Target, a DUF3297 family protein from Aquabacterium sp.: MTDTAKPELPDHLSIDPRSPHHVREIFQHDIGVRFNDKDRFDVEEYCVSEGWIKVAAGKSVDRKGRPLMIKLKGKVEVFYR

Starting binder, an 80-residue minibinder: SNFKFPGVEVEEDIQDIFDRNFGKYAGKIEKAAEKYPNAVQEAFYEALQIVPLKDDESAEKFYVYFVVIYKEIVKKLKLQ

A model of the two together, with the target as the first chain:
Amino acid sequence: MTDTAKPELPDHLSIDPRSPHHVREIFQHDIGVRFNDKDRFDVEEYCVSEGWIKVAAGKSVDRKGRPLMIKLKGKVEVFYR
Amino acid sequence: SNFKFPGVEVEEDIQDIFDRNFGKYAGKIEKAAEKYPNAVQEAFYEALQIVPLKDDESAEKFYVYFVVIYKEIVKKLKLQ
Repeated sequence: MTDTAKPELPDHLSIDPRSPHHVREIFQHDIGVRFNDKDRFDVEEYCVSEGWIKVAAGKSVDRKGRPLMIKLKGKVEVFYR
Repeated sequence: SNFKFPGVEVEEDIQDIFDRNFGKYAGKIEKAAEKYPNAVQEAFYEALQIVPLKDDESAEKFYVYFVVIYKEIVKKLKLQ
């Protein structure tokens, strides 16, 4: 019986599987992000040490039709739910 | 690029719109962010949910919503 321990959450993580900051193992678990002391469920990328999250800008799209991303700077805390 | 919403970074296309349209508001936004930085950031995000930023016309509409939402957030903070 193999018990799969949860890996330590990295400082920088992206949900985009093409990002160099994507760690596939981690997404087998529920990941929580708290930003400025509020839980968020819309975070697509974070960096704890640099203090930012990336979220989609509503329904706005760039010139290639991809969701516009904005970076919000603040206190970032990450945890497994 | 010269204009910034403190605590918010946007991609180049959006930043160009801000540089063209929001320079006249920079002092007001900077002062608001010094006092209520989280309110500025929250109002920015919420206004973007309502007004997609595509051009100079949408920038003016965005700013109207941003100011209204910012004032509402600050009013709630003062009542706590």

The site centres on the target's strand residues M69 to K73, together with F35, V55, A56 and nearby loops. The binder meets it with a loop (G7 to E11), the start of helix 1 and one face of helix 2. All structures and outcomes here are model predictions, and none comes from an experiment. Each variant is made from the reference, the best design so far, and compared with it. Edited residues always belong to the binder.

Problem. V8 lies against target L72, and D13 forms a salt bridge with target R63. Q41, in helix 2, rests on target F35 and L72 and hydrogen-bonds to target N36 and the K73 backbone. Judge V8→W + D13→W + Q41→T: does predicted binding drop?

Solution. Yes, sharply, and the starting design remains the reference. No reliable bound structure emerges. Threonine is probably too short for the glutamine's bonds, while the tryptophans add bulk and remove a charge pair.

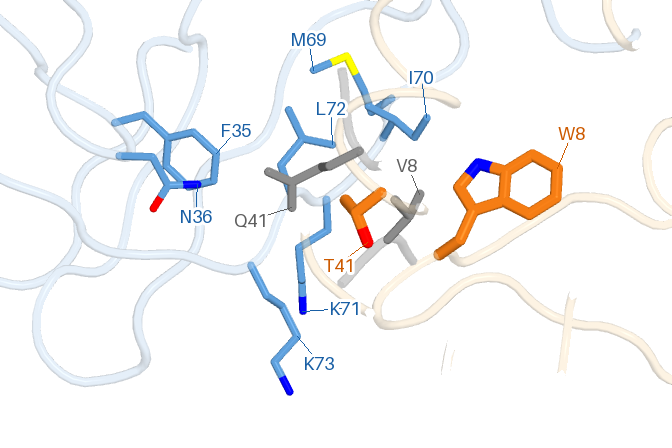
Q41→T and V8→W near target F35, N36, L72 and K73, with old side chains gray, new ones orange and target residues blue. Here and below, any dashes link polar atoms that lie close in one sampled model; some don't hold up in repeat predictions, and the text doesn't count them.

Problem. In helix 2, Y45 hydrogen-bonds to target D42 and touches target V55, while L48 covers target A57 and I70. State how Y45→L + L48→R alters the modelled interaction.

Solution. It is greatly diminished, and the edits are dropped. The binder's placement becomes uncertain. Leucine lacks tyrosine's hydroxyl, and arginine brings charge to a nonpolar patch, so either could be responsible.

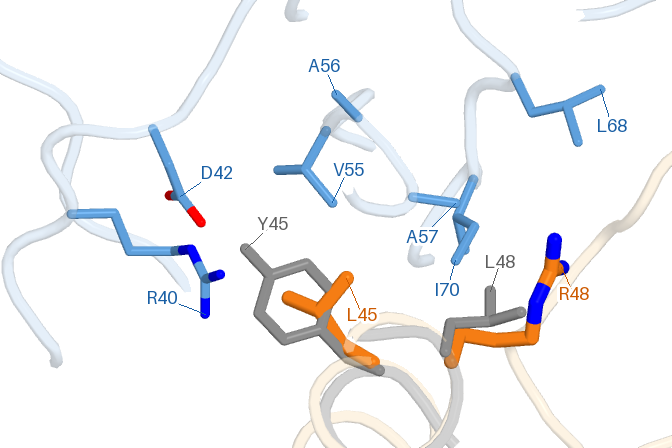
Y45→L and L48→R with target D42, V55, A57 and I70.

Problem. V8 contacts target L72, L48 contacts target A57 and I70, and loop residue L53 grazes target S60. Explain what V8→H + L48→E + L53→I does to predicted binding.

Solution. It severely impairs binding, leaving no dependable complex, so the reference stands. Two hydrophobic contacts turn polar at once, and burying glutamate against target I70 is likely to be costly.

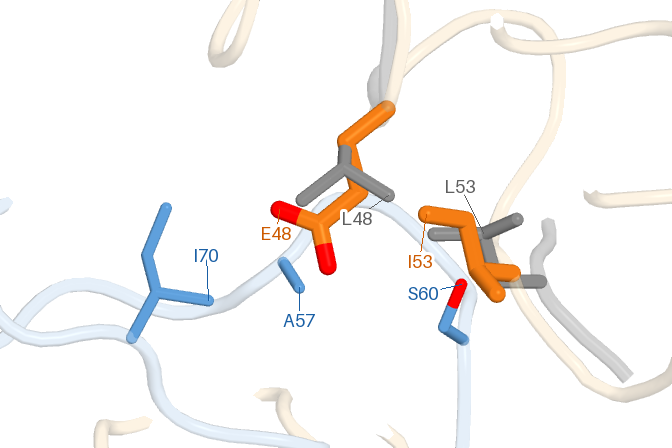
L48→E and L53→I, overlaid on the reference pose, near target A57, S60 and I70.

Problem. E11 touches target L68 and sits near the like charge of target D62. E42, in helix 2, pairs with target K38. Is E11→Q + E42→H a gain or a loss for predicted binding?

Solution. Seemingly a loss, so neither edit is kept. Q11 hydrogen-bonds to the backbone of target M69, but H42 finds no lasting partner. Losing the salt bridge may outweigh relief of the repulsion.

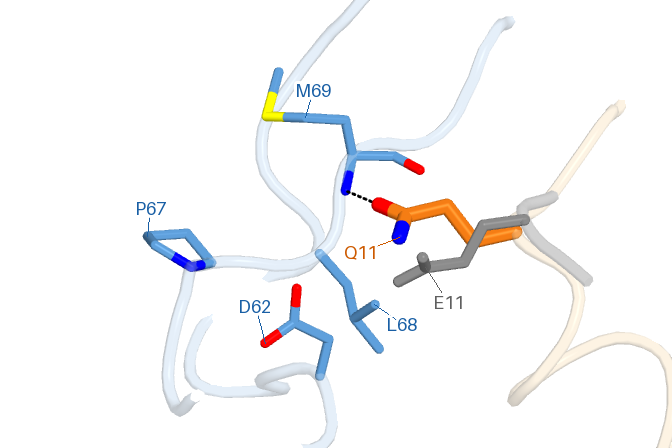
E11→Q among target D62, L68 and M69.

Problem. V8 and L48 make nonpolar contacts, the first with target L72 and the second with target A57 and I70. Judge V8→F + L48→Q: does predicted binding drop?

Solution. Yes, steeply, and the reference is unchanged. The binder has no convincing position on the target. Even an uncharged polar group may suit position 48 poorly, though the ring at position 8 could equally be at fault.

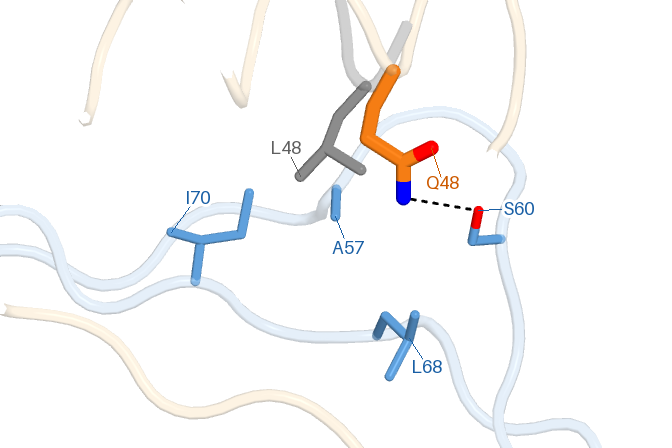
L48→Q beside target A57, L68 and I70.

Problem. E9 makes a backbone-to-backbone hydrogen bond with target K71 and salt bridges with target K71 and K73. E42 pairs with target K38. State how E9→P + E42→D alters the modelled interaction.

Solution. It is much weakened, with no trustworthy pose, and the variant is discarded. Proline has neither a backbone NH nor a charge, so it plausibly disrupts the strand-like pairing and the lysine contacts together. Aspartate also shortens the reach of position 42.

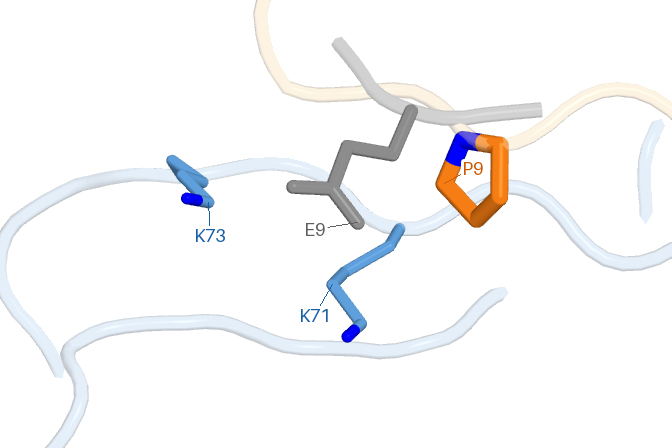
E9→P next to target K71 and K73.

Problem. E11 lies by target L68 and D62, while loop residues P52 and L53 only brush target S60. Explain what E11→M + P52→T + L53→T does to predicted binding.

Solution. It badly impairs binding, and nothing carries forward. No clear bound arrangement is found. The modest contacts these residues made do not explain so large a loss.

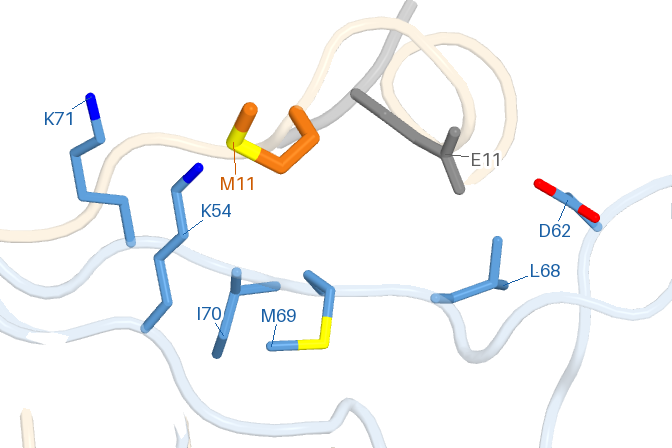
E11→M near target D62, L68 and M69.

Problem. V8 rests on target L72, and Y45 spans target D42 and V55. Is V8→W + Y45→W a gain or a loss for predicted binding?

Solution. Seemingly a heavy loss, so the reference stays. The docking is no longer well defined. Two large indoles may crowd the interface, and tryptophan cannot reproduce the tyrosine hydroxyl's geometry.

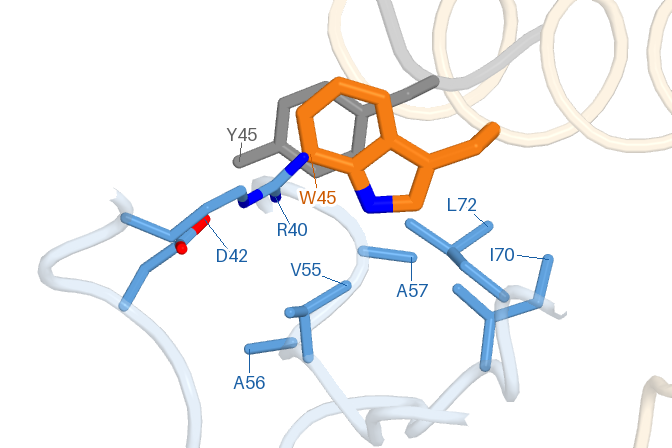
Y45→W with target D42, V55 and L72.

Problem. E11 is near target D62 and L68, L48 lies on target A57 and I70, and L53 skims target S60. Judge E11→K + L48→F + L53→F: does predicted binding drop?

Solution. Yes, it drops, and the edits are set aside. K11 gains a salt bridge with target D62, while both phenylalanines keep the leucines' partners. These contacts do not explain the decline. The surviving pose does suggest that position 48 tolerates a nonpolar replacement better than a polar one.

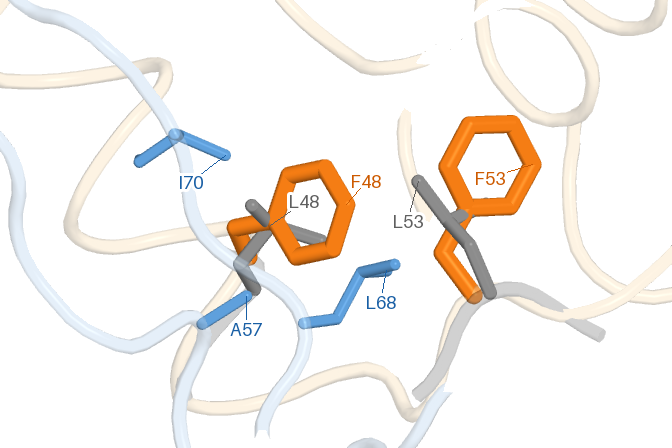
L48→F and L53→F near target A57, L68 and I70.

Problem. G7 pairs backbone to backbone with target K73. Q49, in helix 2, hydrogen-bonds to the backbone of target G58, and P52 grazes target S60. State how G7→F + Q49→F + P52→A alters the modelled interaction.

Solution. It is greatly diminished, and the reference holds. The complex cannot be placed with confidence. The loop may need glycine's flexibility to pair with the target, and a ring at position 49 cannot make glutamine's hydrogen bond.

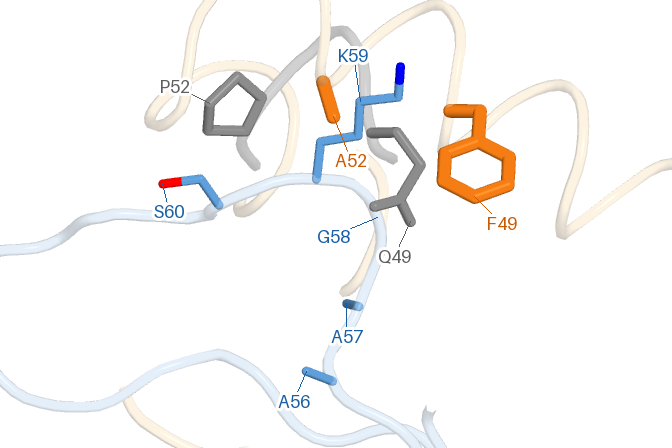
Q49→F and P52→A along target A56 to S60.

Problem. I14, in helix 1, touches target L68, and P52 makes glancing contact with target S60. Explain what I14→M + P52→N does to predicted binding.

Solution. It enhances binding, and this variant becomes the reference. M14 still meets target L68, and N52 brushes target K59 and S60. Flexible methionine may fit more comfortably, or the loop may relax without proline, but the contacts change too little to say.

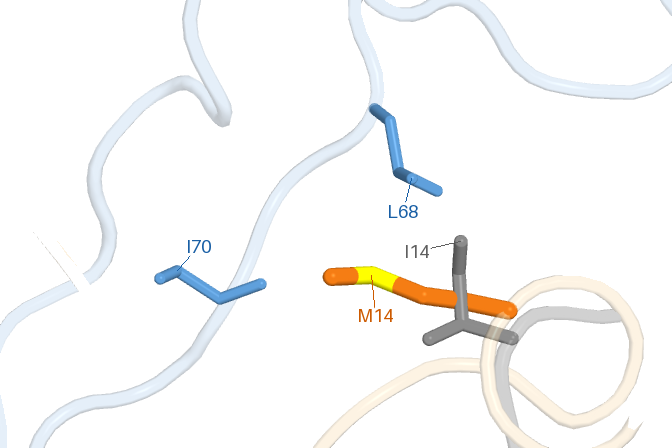
I14→M beside target L68 and I70.

Problem. In the new reference, E11 remains near target D62, F18 in helix 1 has no persistent target contact, and N52 skims target K59 and S60. Is E11→P + F18→L + N52→A a gain or a loss for predicted binding?

Solution. Seemingly a gain, and all three edits carry forward. P11 nestles against target L68 and M69, L18 still has no steady partner, and A52 grazes target S60. Elsewhere, binder N38 gains a hydrogen bond to target N36, while binder M14, Y45 and L53 lose contacts with target L68, L72 and S60, respectively.

Proline may help by stiffening the loop while adding nonpolar contact. Removing the negative charge is not enough by itself to explain the result, since the variants with Q, M or K here fared worse. No variant isolates the proline, however.

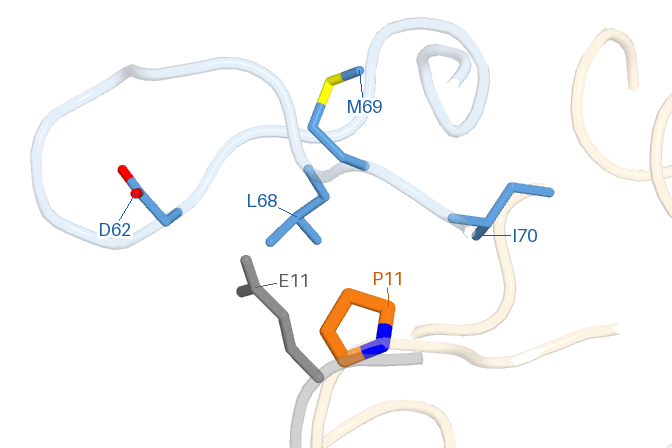
E11→P with target D62, L68 and M69.

Problem. P11 sits on target L68 and M69, and Q49 now only brushes target A56 to G58. Judge P11→R + Q49→V: does predicted binding drop?

Solution. Yes, drastically, so both edits are rejected. No credible pose remains. Arginine gives up proline's rigidity and compact packing, and valine is a poor helix former, so both may contribute.

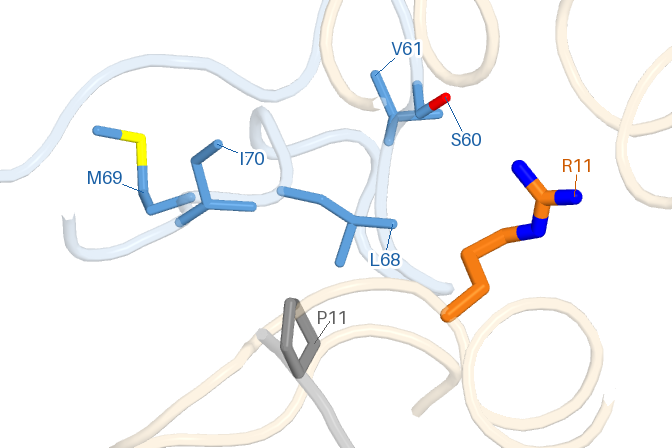
P11→R, overlaid on the reference pose, near target L68 and M69.

Problem. Q41 lies on target F35 and L72 and bonds to target N36 and the K73 backbone, while E42 pairs with target K38. State how Q41→M + E42→L alters the modelled interaction.

Solution. It is severely diminished, with no settled complex, and the reference is retained. Methionine roughly matches glutamine's size but lacks its amide, and leucine cannot form a salt bridge. This part of the site seems to need polar partners.

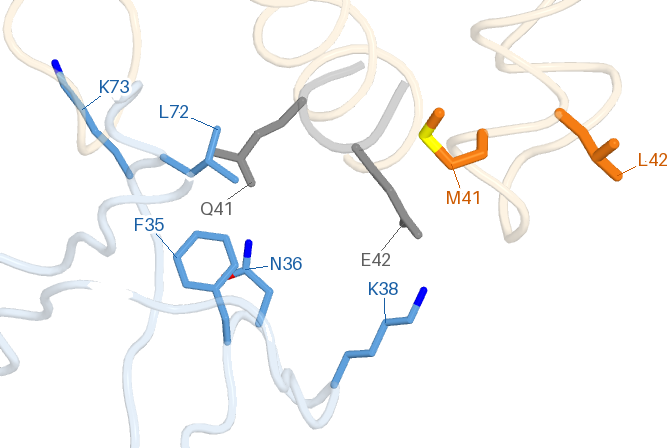
Q41→M and E42→L, overlaid on the reference pose, near target F35, N36, K38 and K73.

Problem. V8 touches target L72, E9 bonds to the target's K71 backbone and pairs with its K73, and A52 grazes target S60. Explain what V8→I + E9→D + A52→G does to predicted binding.

Solution. It strongly impairs binding, and the variant is dropped. Although the edits are conservative, the bound position becomes doubtful. The pairing loop may be sensitive to a single carbon more or less, or glycine may loosen the loop after helix 2.

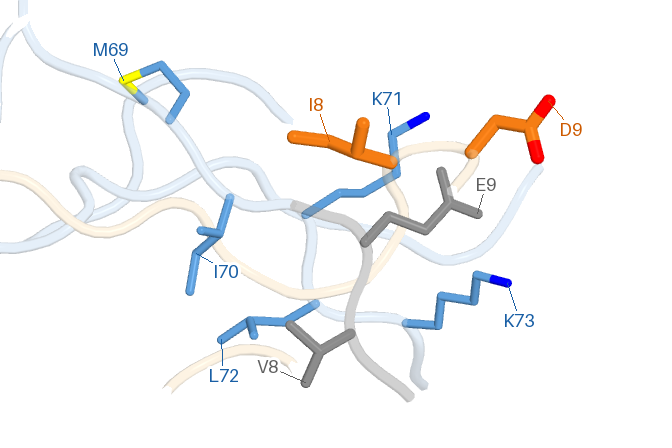
E9→D and V8→I, overlaid on the reference pose, along target M69 to K73.

Problem. F44, in helix 2, rests on target I70, and Q49 lightly touches target A56 to G58. Is F44→Y + Q49→F a gain or a loss for predicted binding?

Solution. Seemingly a large loss, and neither edit survives. No firm pose is obtained. Tyrosine may bury an unpartnered hydroxyl near target I70, and phenylalanine may crowd the target's backbone.

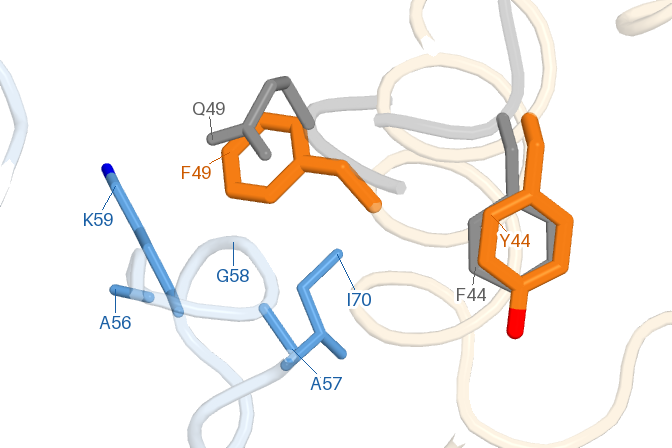
Q49→F and F44→Y near target A56 to G58 and I70.

Problem. Q49 skims target A56 to G58, and Y65, in helix 3, has no regular contact with the target. Judge Q49→S + Y65→D: does predicted binding drop?

Solution. No, it climbs, and the variant becomes the reference. S49 just brushes target G58, and D65 has no steady partner. Binder V8 gains contact with target I70 and binder Y45 regains target L72, while binder E42 loses its bridge to target K38. A small polar residue at position 49 may let helix 2 settle better, though an indirect effect of D65 is also possible.

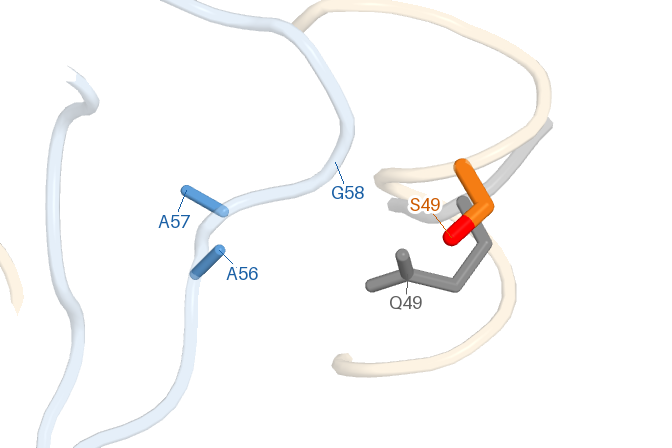
Q49→S beside target A56, A57 and G58.

This reference is the best design overall. It carries E11→P + I14→M + F18→L + Q49→S + P52→A + Y65→D, has a confidently modelled interface, and is predicted to bind far better than the start.

Final binder: SNFKFPGVEVPEDMQDILDRNFGKYAGKIEKAAEKYPNAVQEAFYEALSIVALKDDESAEKFYVDFVVIYKEIVKKLKLQ

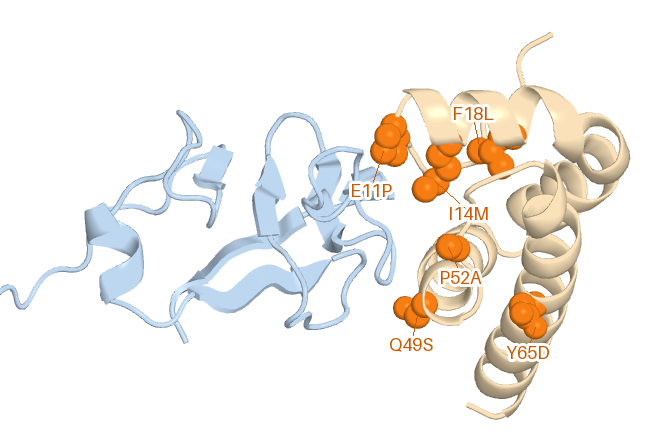
The whole final complex, with the target pale blue, the binder pale orange and side chains that differ from the start as orange spheres.

The predictions favor a binder that pairs with the target's strand and covers its nonpolar side chains. Binder G7 and E9 supply backbone bonds to target K73 and K71. Compact hydrophobic residues lie alongside: binder V8 and V10 on target I70, V8 also on target L72, and binder P11 on target L68 and M69. From helix 2, F44 and L48 add nonpolar cover over target I70, with L48 also reaching target A57.

Around this core, the favored side chains are polar and well matched. Binder Q41 offers an amide to the target's K73 backbone, N38 bonds to target N36, and Y45 bonds to target D42 while its ring meets target V55 and L72. Acidic binder residues D13 and E42 pair with target R63 and R40 in the final model.

The predictions disfavor larger residues at binder position 8, changes to G7 or E9, polar groups at 44 or 48, loss of the polar groups at 41, 42 or 45, and hydrophobic residues at 49, where serine fits. Because every variant combines edits, these preferences are inferences rather than isolated effects.